The binder covered a patch where the two ends of the target chain lay side by side. The target was a pyridoxamine 5'-phosphate oxidase N-terminal domain-containing protein, and the binder an 80-residue minibinder.

Target sequence: MISITGEMRDHLNSALADRMPCLLGTASGDGQPQISIKGSILVYDDETLAYWERAKRSALENVGANPKVVVFYRNPAERVNLRFQGTATIHDSGPIKDEVANRAVEREMSRDPERNGVAVLIKVDRIIELSGNVLQERD

Starting binder: HKRIITVIIEQKPDKFIVRAYENGVLVDSVSNKFKPGITESGKKAYLKEIVESIHRQLAGFRFISEEKKGNFLILIFEEK

The binder's third strand paired with the target's C-terminal stretch, L135 to D139, through backbone hydrogen bonds. Its first helix faced the target's N-terminus and the acidic loop residues D46 and E47, while the target's M1 lay among side chains from both sheet and helix. All structures and outcomes here were computed predictions and may not reflect real binding.

## Mutant 1: D28N and I54R

The binder's D28 hydrogen-bonded to the backbone of target M1 and formed a salt bridge with R138, while I54 rested against M1. Introducing D28N and I54R lowered predicted affinity sharply, and no reliable complex emerged. Losing the salt bridge or putting a charge beside the oily methionine could each have been responsible.

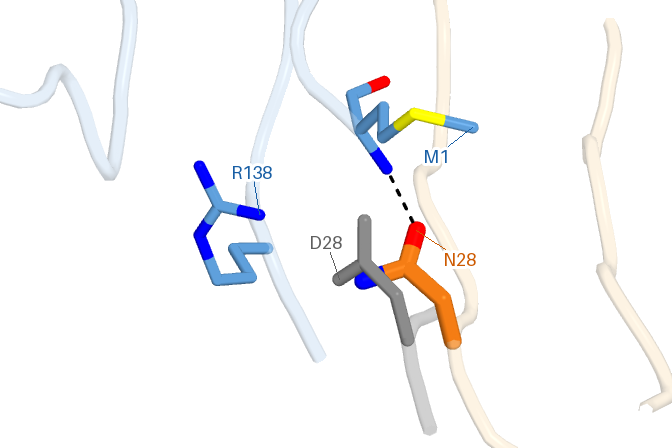
D28N near target M1 and R138, with the old side chain gray, the new one orange and target residues blue. In every panel, a dashed line is a polar contact in that particular model; the text follows the consensus of the predictions, so the two can differ.

## Mutant 2: V30Y and R56K

V30 of the binder nestled against target M1, I2 and R138, and R56 formed a salt bridge with target D46. What was modeled here was V30Y with R56K, and it appeared to impair binding severely. The binder could not be placed with confidence. Lysine kept the positive charge, so crowding by tyrosine seemed the likelier cause.

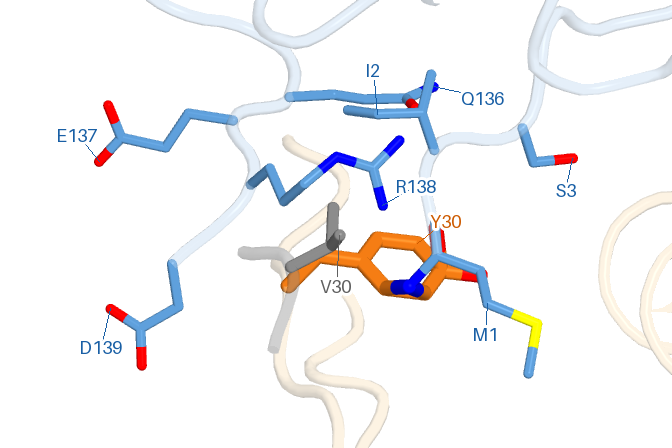
V30Y among target residues M1 to S3 and Q136 to D139.

## Mutant 3: V30L and S53N

V30L altered the same valine, and S53N replaced a helix serine that hydrogen-bonded to target S3 and D46. Under this pair, predicted affinity moved far downward. The binding arrangement was again uncertain. Both substitutions added only modest bulk, suggesting that at least one site had little spare room.

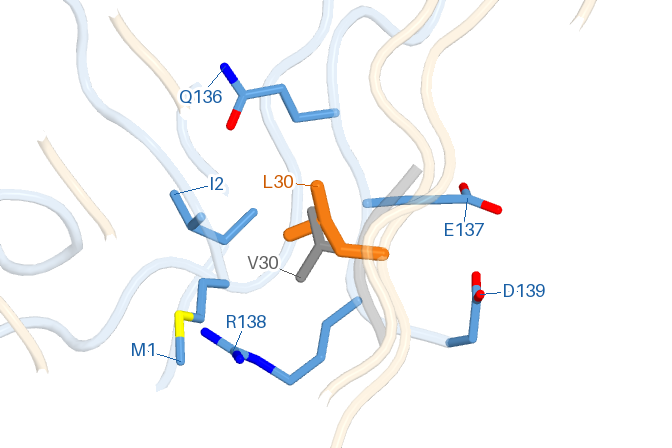
V30L near target M1, I2 and Q136 to D139.

## Mutant 4: A20E and S53A

The binder's A20, in the second strand, touched target M1, and S53 bridged S3 and D46. Introducing A20E and S53A lowered predicted affinity. Both new residues only grazed those partners, and the binder's V7 lost contact with M1. Alanine has no hydroxyl, so the missing hydrogen bonds were a plausible cost, though the glutamate might have contributed.

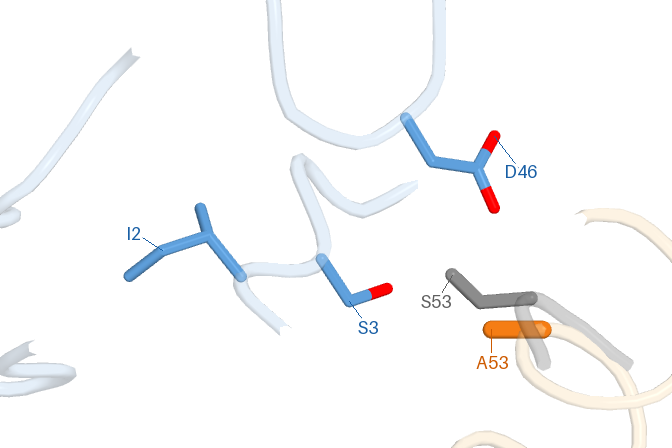
S53A beside target I2, S3 and D46.

## Mutant 5: V7I, A20E and N32M

In the starting binder, V7 and A20 contacted target M1, and N32 lay against Q136. The combination of V7I, A20E and N32M appeared to enhance binding in the model, and this mutant became the current lead.

I7 and M32 kept their predecessors' partners, while E20 only brushed M1. Elsewhere, the binder's D28 settled against R138 and its Q57 lost contact with E47. Larger nonpolar side chains may have filled the interface better, but no mutation could be credited alone. A20E was tolerable here, which pointed toward S53A as the earlier liability.

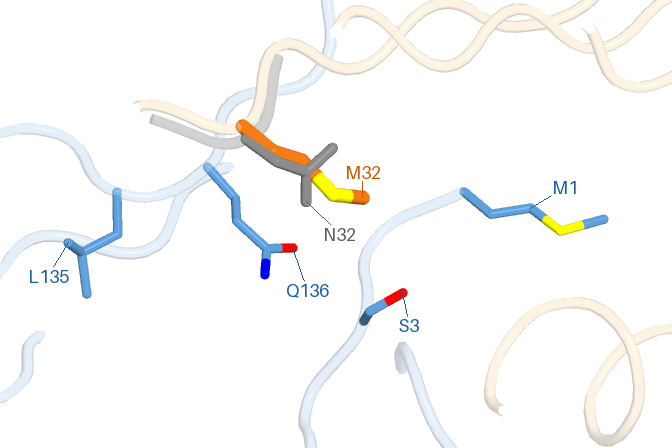
N32M near target M1, S3, L135 and Q136.

## Mutant 6: M32H and Q57K

The lead's M32 touched target Q136. Its helix residue Q57 contacted M1 and D46 and hydrogen-bonded to the backbone of I2. Under M32H and Q57K, predicted affinity moved upward, making this the current lead.

H32 hydrogen-bonded to the M1 backbone and lay against S3 and Q136, linking the target's two ends. K57 stayed against M1 and formed a salt bridge with E47. Together these polar interactions probably outweighed what was lost, including the contacts of the binder's I7 and L58 with M1.

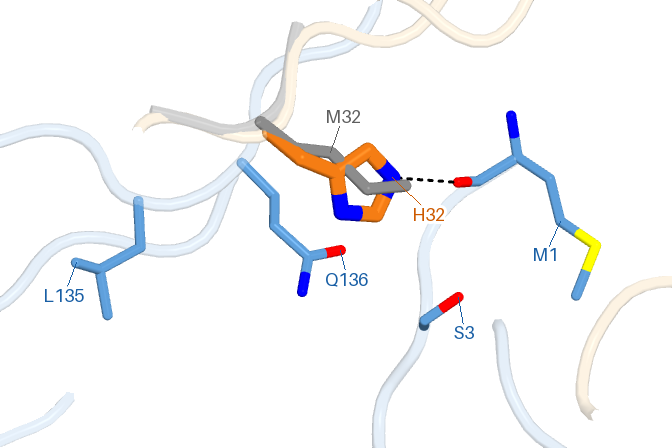
M32H near target M1, S3, L135 and Q136.

## Mutant 7: D28N and K35M

The binder's D28 engaged target R138 and the M1 backbone, despite sitting near the like-charged E47. K35, in a loop, had no lasting contact. Introducing D28N and K35M lowered predicted affinity. N28 hydrogen-bonded to R138 but lost the salt bridge and the backbone bond, while M35 skimmed E129 and L135. Relieving repulsion from E47 apparently did not repay those losses.

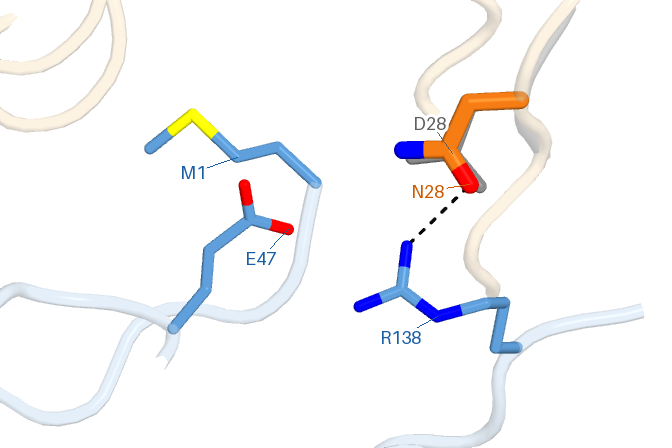
D28N near target M1, E47 and R138.

## Mutant 8: V18A, D28Y and R56E

The binder's V18 lightly touched target M1, while D28 and R56 paired with R138 and D46, respectively. Modeling V18A, D28Y and R56E indicated severely impaired binding, with no trustworthy placement. The mutations removed the charges behind both salt bridges and would have set an acid beside D46, a likely source of repulsion.

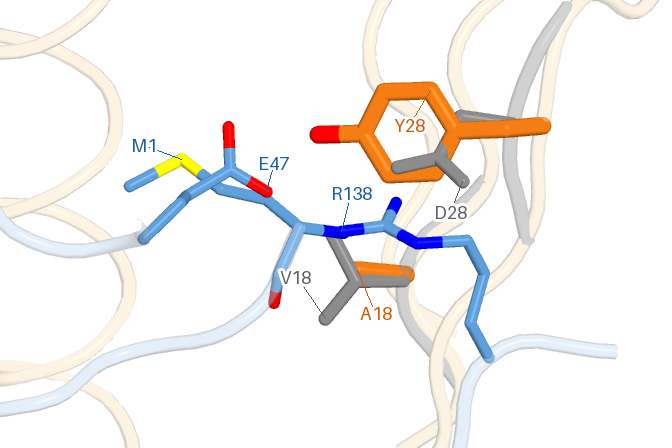
D28Y and V18A, laid onto the earlier design's pose, with target M1, E47 and R138.

## Mutant 9: V30A and R56M

The lead's V30 contacted target M1, I2 and R138, and R56 paired with D46. Under V30A and R56M, predicted affinity moved downward. A30 reached only M1, and M56 made no persistent contact. Either the reduced packing or the lost charge could explain this. Valine looked well sized for its site, although it was never changed alone.

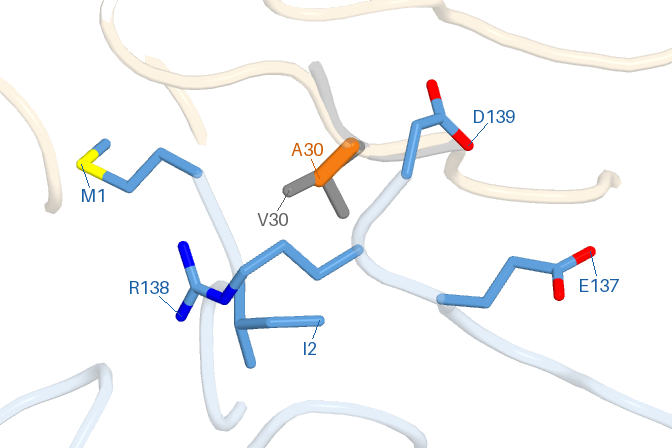
V30A near target M1, I2 and E137 to D139.

## Mutant 10: Y46E and E49F

In the binder's helix, Y46 grazed target Q136 and E49 grazed T5. Introducing Y46E and E49F kept predicted affinity about the same, and the lead stood. F49 spread across S3, I4 and T5, while E46 had no stable partner and the binder's S53 lost its packing against D46. The changes may have offset each other, or this edge may have mattered little.

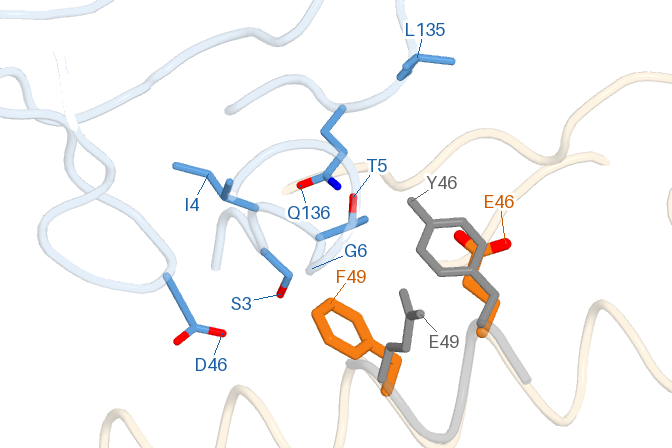
E49F and Y46E with target S3 to G6, D46, L135 and Q136.

## Mutant 11: D28L, Y46L and E49Y

The binder's D28 held target M1 and R138, whereas Y46 and E49 only brushed Q136 and T5. What was modeled was D28L with Y46L and E49Y, and binding appeared greatly impaired. No dependable complex resulted. Since positions 46 and 49 had just tolerated change, suspicion fell on L28, which could form neither of the aspartate's polar interactions.

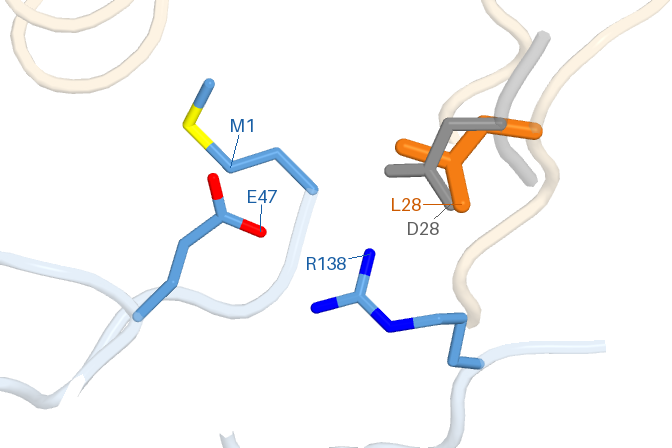
D28L near target M1, E47 and R138.

## Mutant 12: K35L and K57R

The lead's K35 had no steady partner, and K57 touched target M1 and paired with E47. Under K35L and K57R, predicted affinity moved downward. R57 retained both interactions and also leaned on E47, while L35 skimmed E129 and L135. These contacts did not explain the decline, though mutant 7 had also made position 35 nonpolar and lost ground.

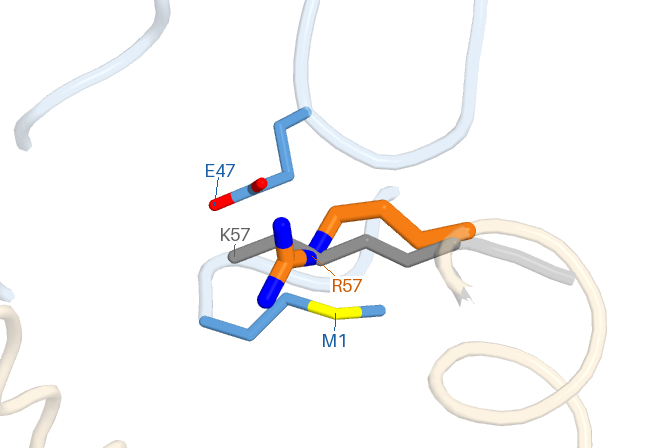
K57R beside target M1 and E47.

## Mutant 13: S31K, E49K and S53Y

The binder's S31 paired through its backbone with target E137, and E49 grazed T5. S53 touched M1 and hydrogen-bonded to S3 and D46. Introducing S31K, E49K and S53Y lowered predicted affinity steeply.

K31 kept the pairing and gained a salt bridge with D139, but K49 found no partner, and Y53 merely lay against D46 without hydrogen bonds. Every mutant replacing S53 had now fared worse, suggesting that this site needed a small hydroxyl-bearing residue.

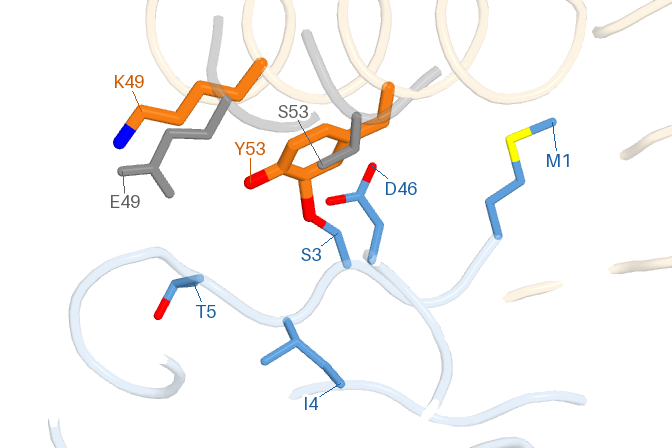
S53Y and E49K with target M1, S3 to T5 and D46.

## Mutant 14: D28M, S29D and E49F

The binder's D28 bound target M1 and R138, S29 hydrogen-bonded to D139 through backbone and side chain, and E49 brushed T5. The modeled trio of D28M, S29D and E49F appeared to impair binding drastically, leaving the binder's position unresolved. E49F had been tolerated before, so the likelier causes were losing D28 and placing an acid against D139.

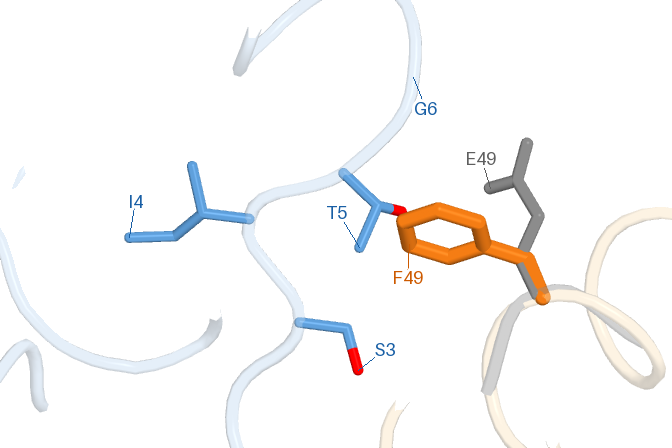
E49F, laid onto the earlier design's pose, beside target S3 to G6.

## Mutant 15: S29N and S31I

The binder's S29 and S31 paired with the backbone of target D139 and E137, and S29 made a further hydrogen bond to D139. Under S29N and S31I, predicted affinity hardly moved, and the lead was retained. That further bond vanished, the binder's Y46 gained one to Q136, and the strand pairing survived. Backbone bonds depend little on side-chain identity, which probably explained the tolerance.

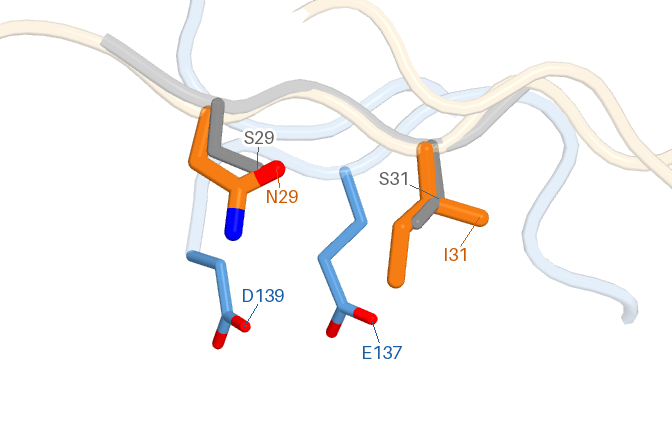
S29N and S31I opposite target E137 and D139.

## Mutant 16: K33Y and P36K

The lead's K33 hydrogen-bonded to target N133, lay against L135 and paired with its backbone. P36, in the following loop, had no lasting contact. Introducing K33Y and P36K raised predicted affinity, and both were carried forward.

Y33 gave up N133 but kept the backbone pairing, covered V134, L135 and E137, and hydrogen-bonded to E137. The binder's S31 also gained a hydrogen bond to D139. A ring ending in a hydroxyl plausibly suited this mixed nonpolar and acidic surface. K36 stayed clear of the target, although an indirect effect through the loop remained possible.

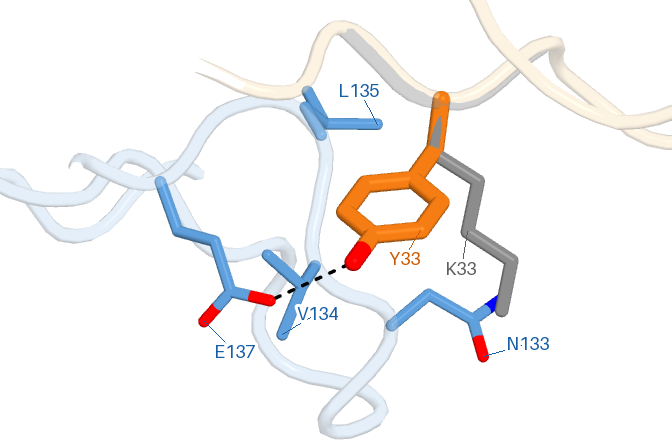
K33Y near target N133, V134, L135 and E137.

## What this target wants

Mutant 16 was the best design overall, with a confidently modeled interface and far better predicted binding than the start. Relative to the starting binder, it carried V7I, A20E, N32H, K33Y, P36K and Q57K.

Final binder: HKRIITIIIEQKPDKFIVREYENGVLVDSVSHYFKKGITESGKKAYLKEIVESIHRKLAGFRFISEEKKGNFLILIFEEK

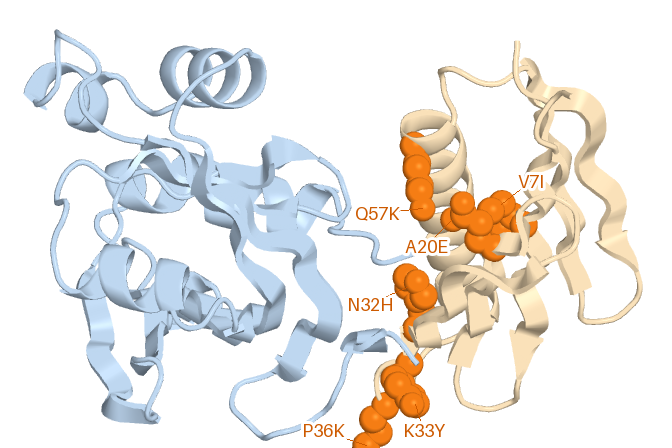
The final complex, with the target pale blue, the binder pale orange and side chains that differ from the start as orange spheres.

The predictions favored a binder strand paired with target L135 to D139. Along it, they preferred aspartate at 28 for R138 and the M1 backbone, valine at 30 against M1 and I2, histidine at 32 between the target's ends, and tyrosine at 33 over V134, L135 and E137. In the binder's helix, they favored serine at 53 for S3 and D46, nonpolar isoleucine at 54 against M1, and arginine at 56 and lysine at 57 facing D46 and E47. Binder positions 29, 31, 46 and 49 accepted some variation.

Because mutations always came in groups, these preferences remained inferences. The predictions argued against replacing the binder's D28, resizing V30 or S53, removing the charge at 56, making position 35 nonpolar, or setting acids opposite the target's D46 and D139.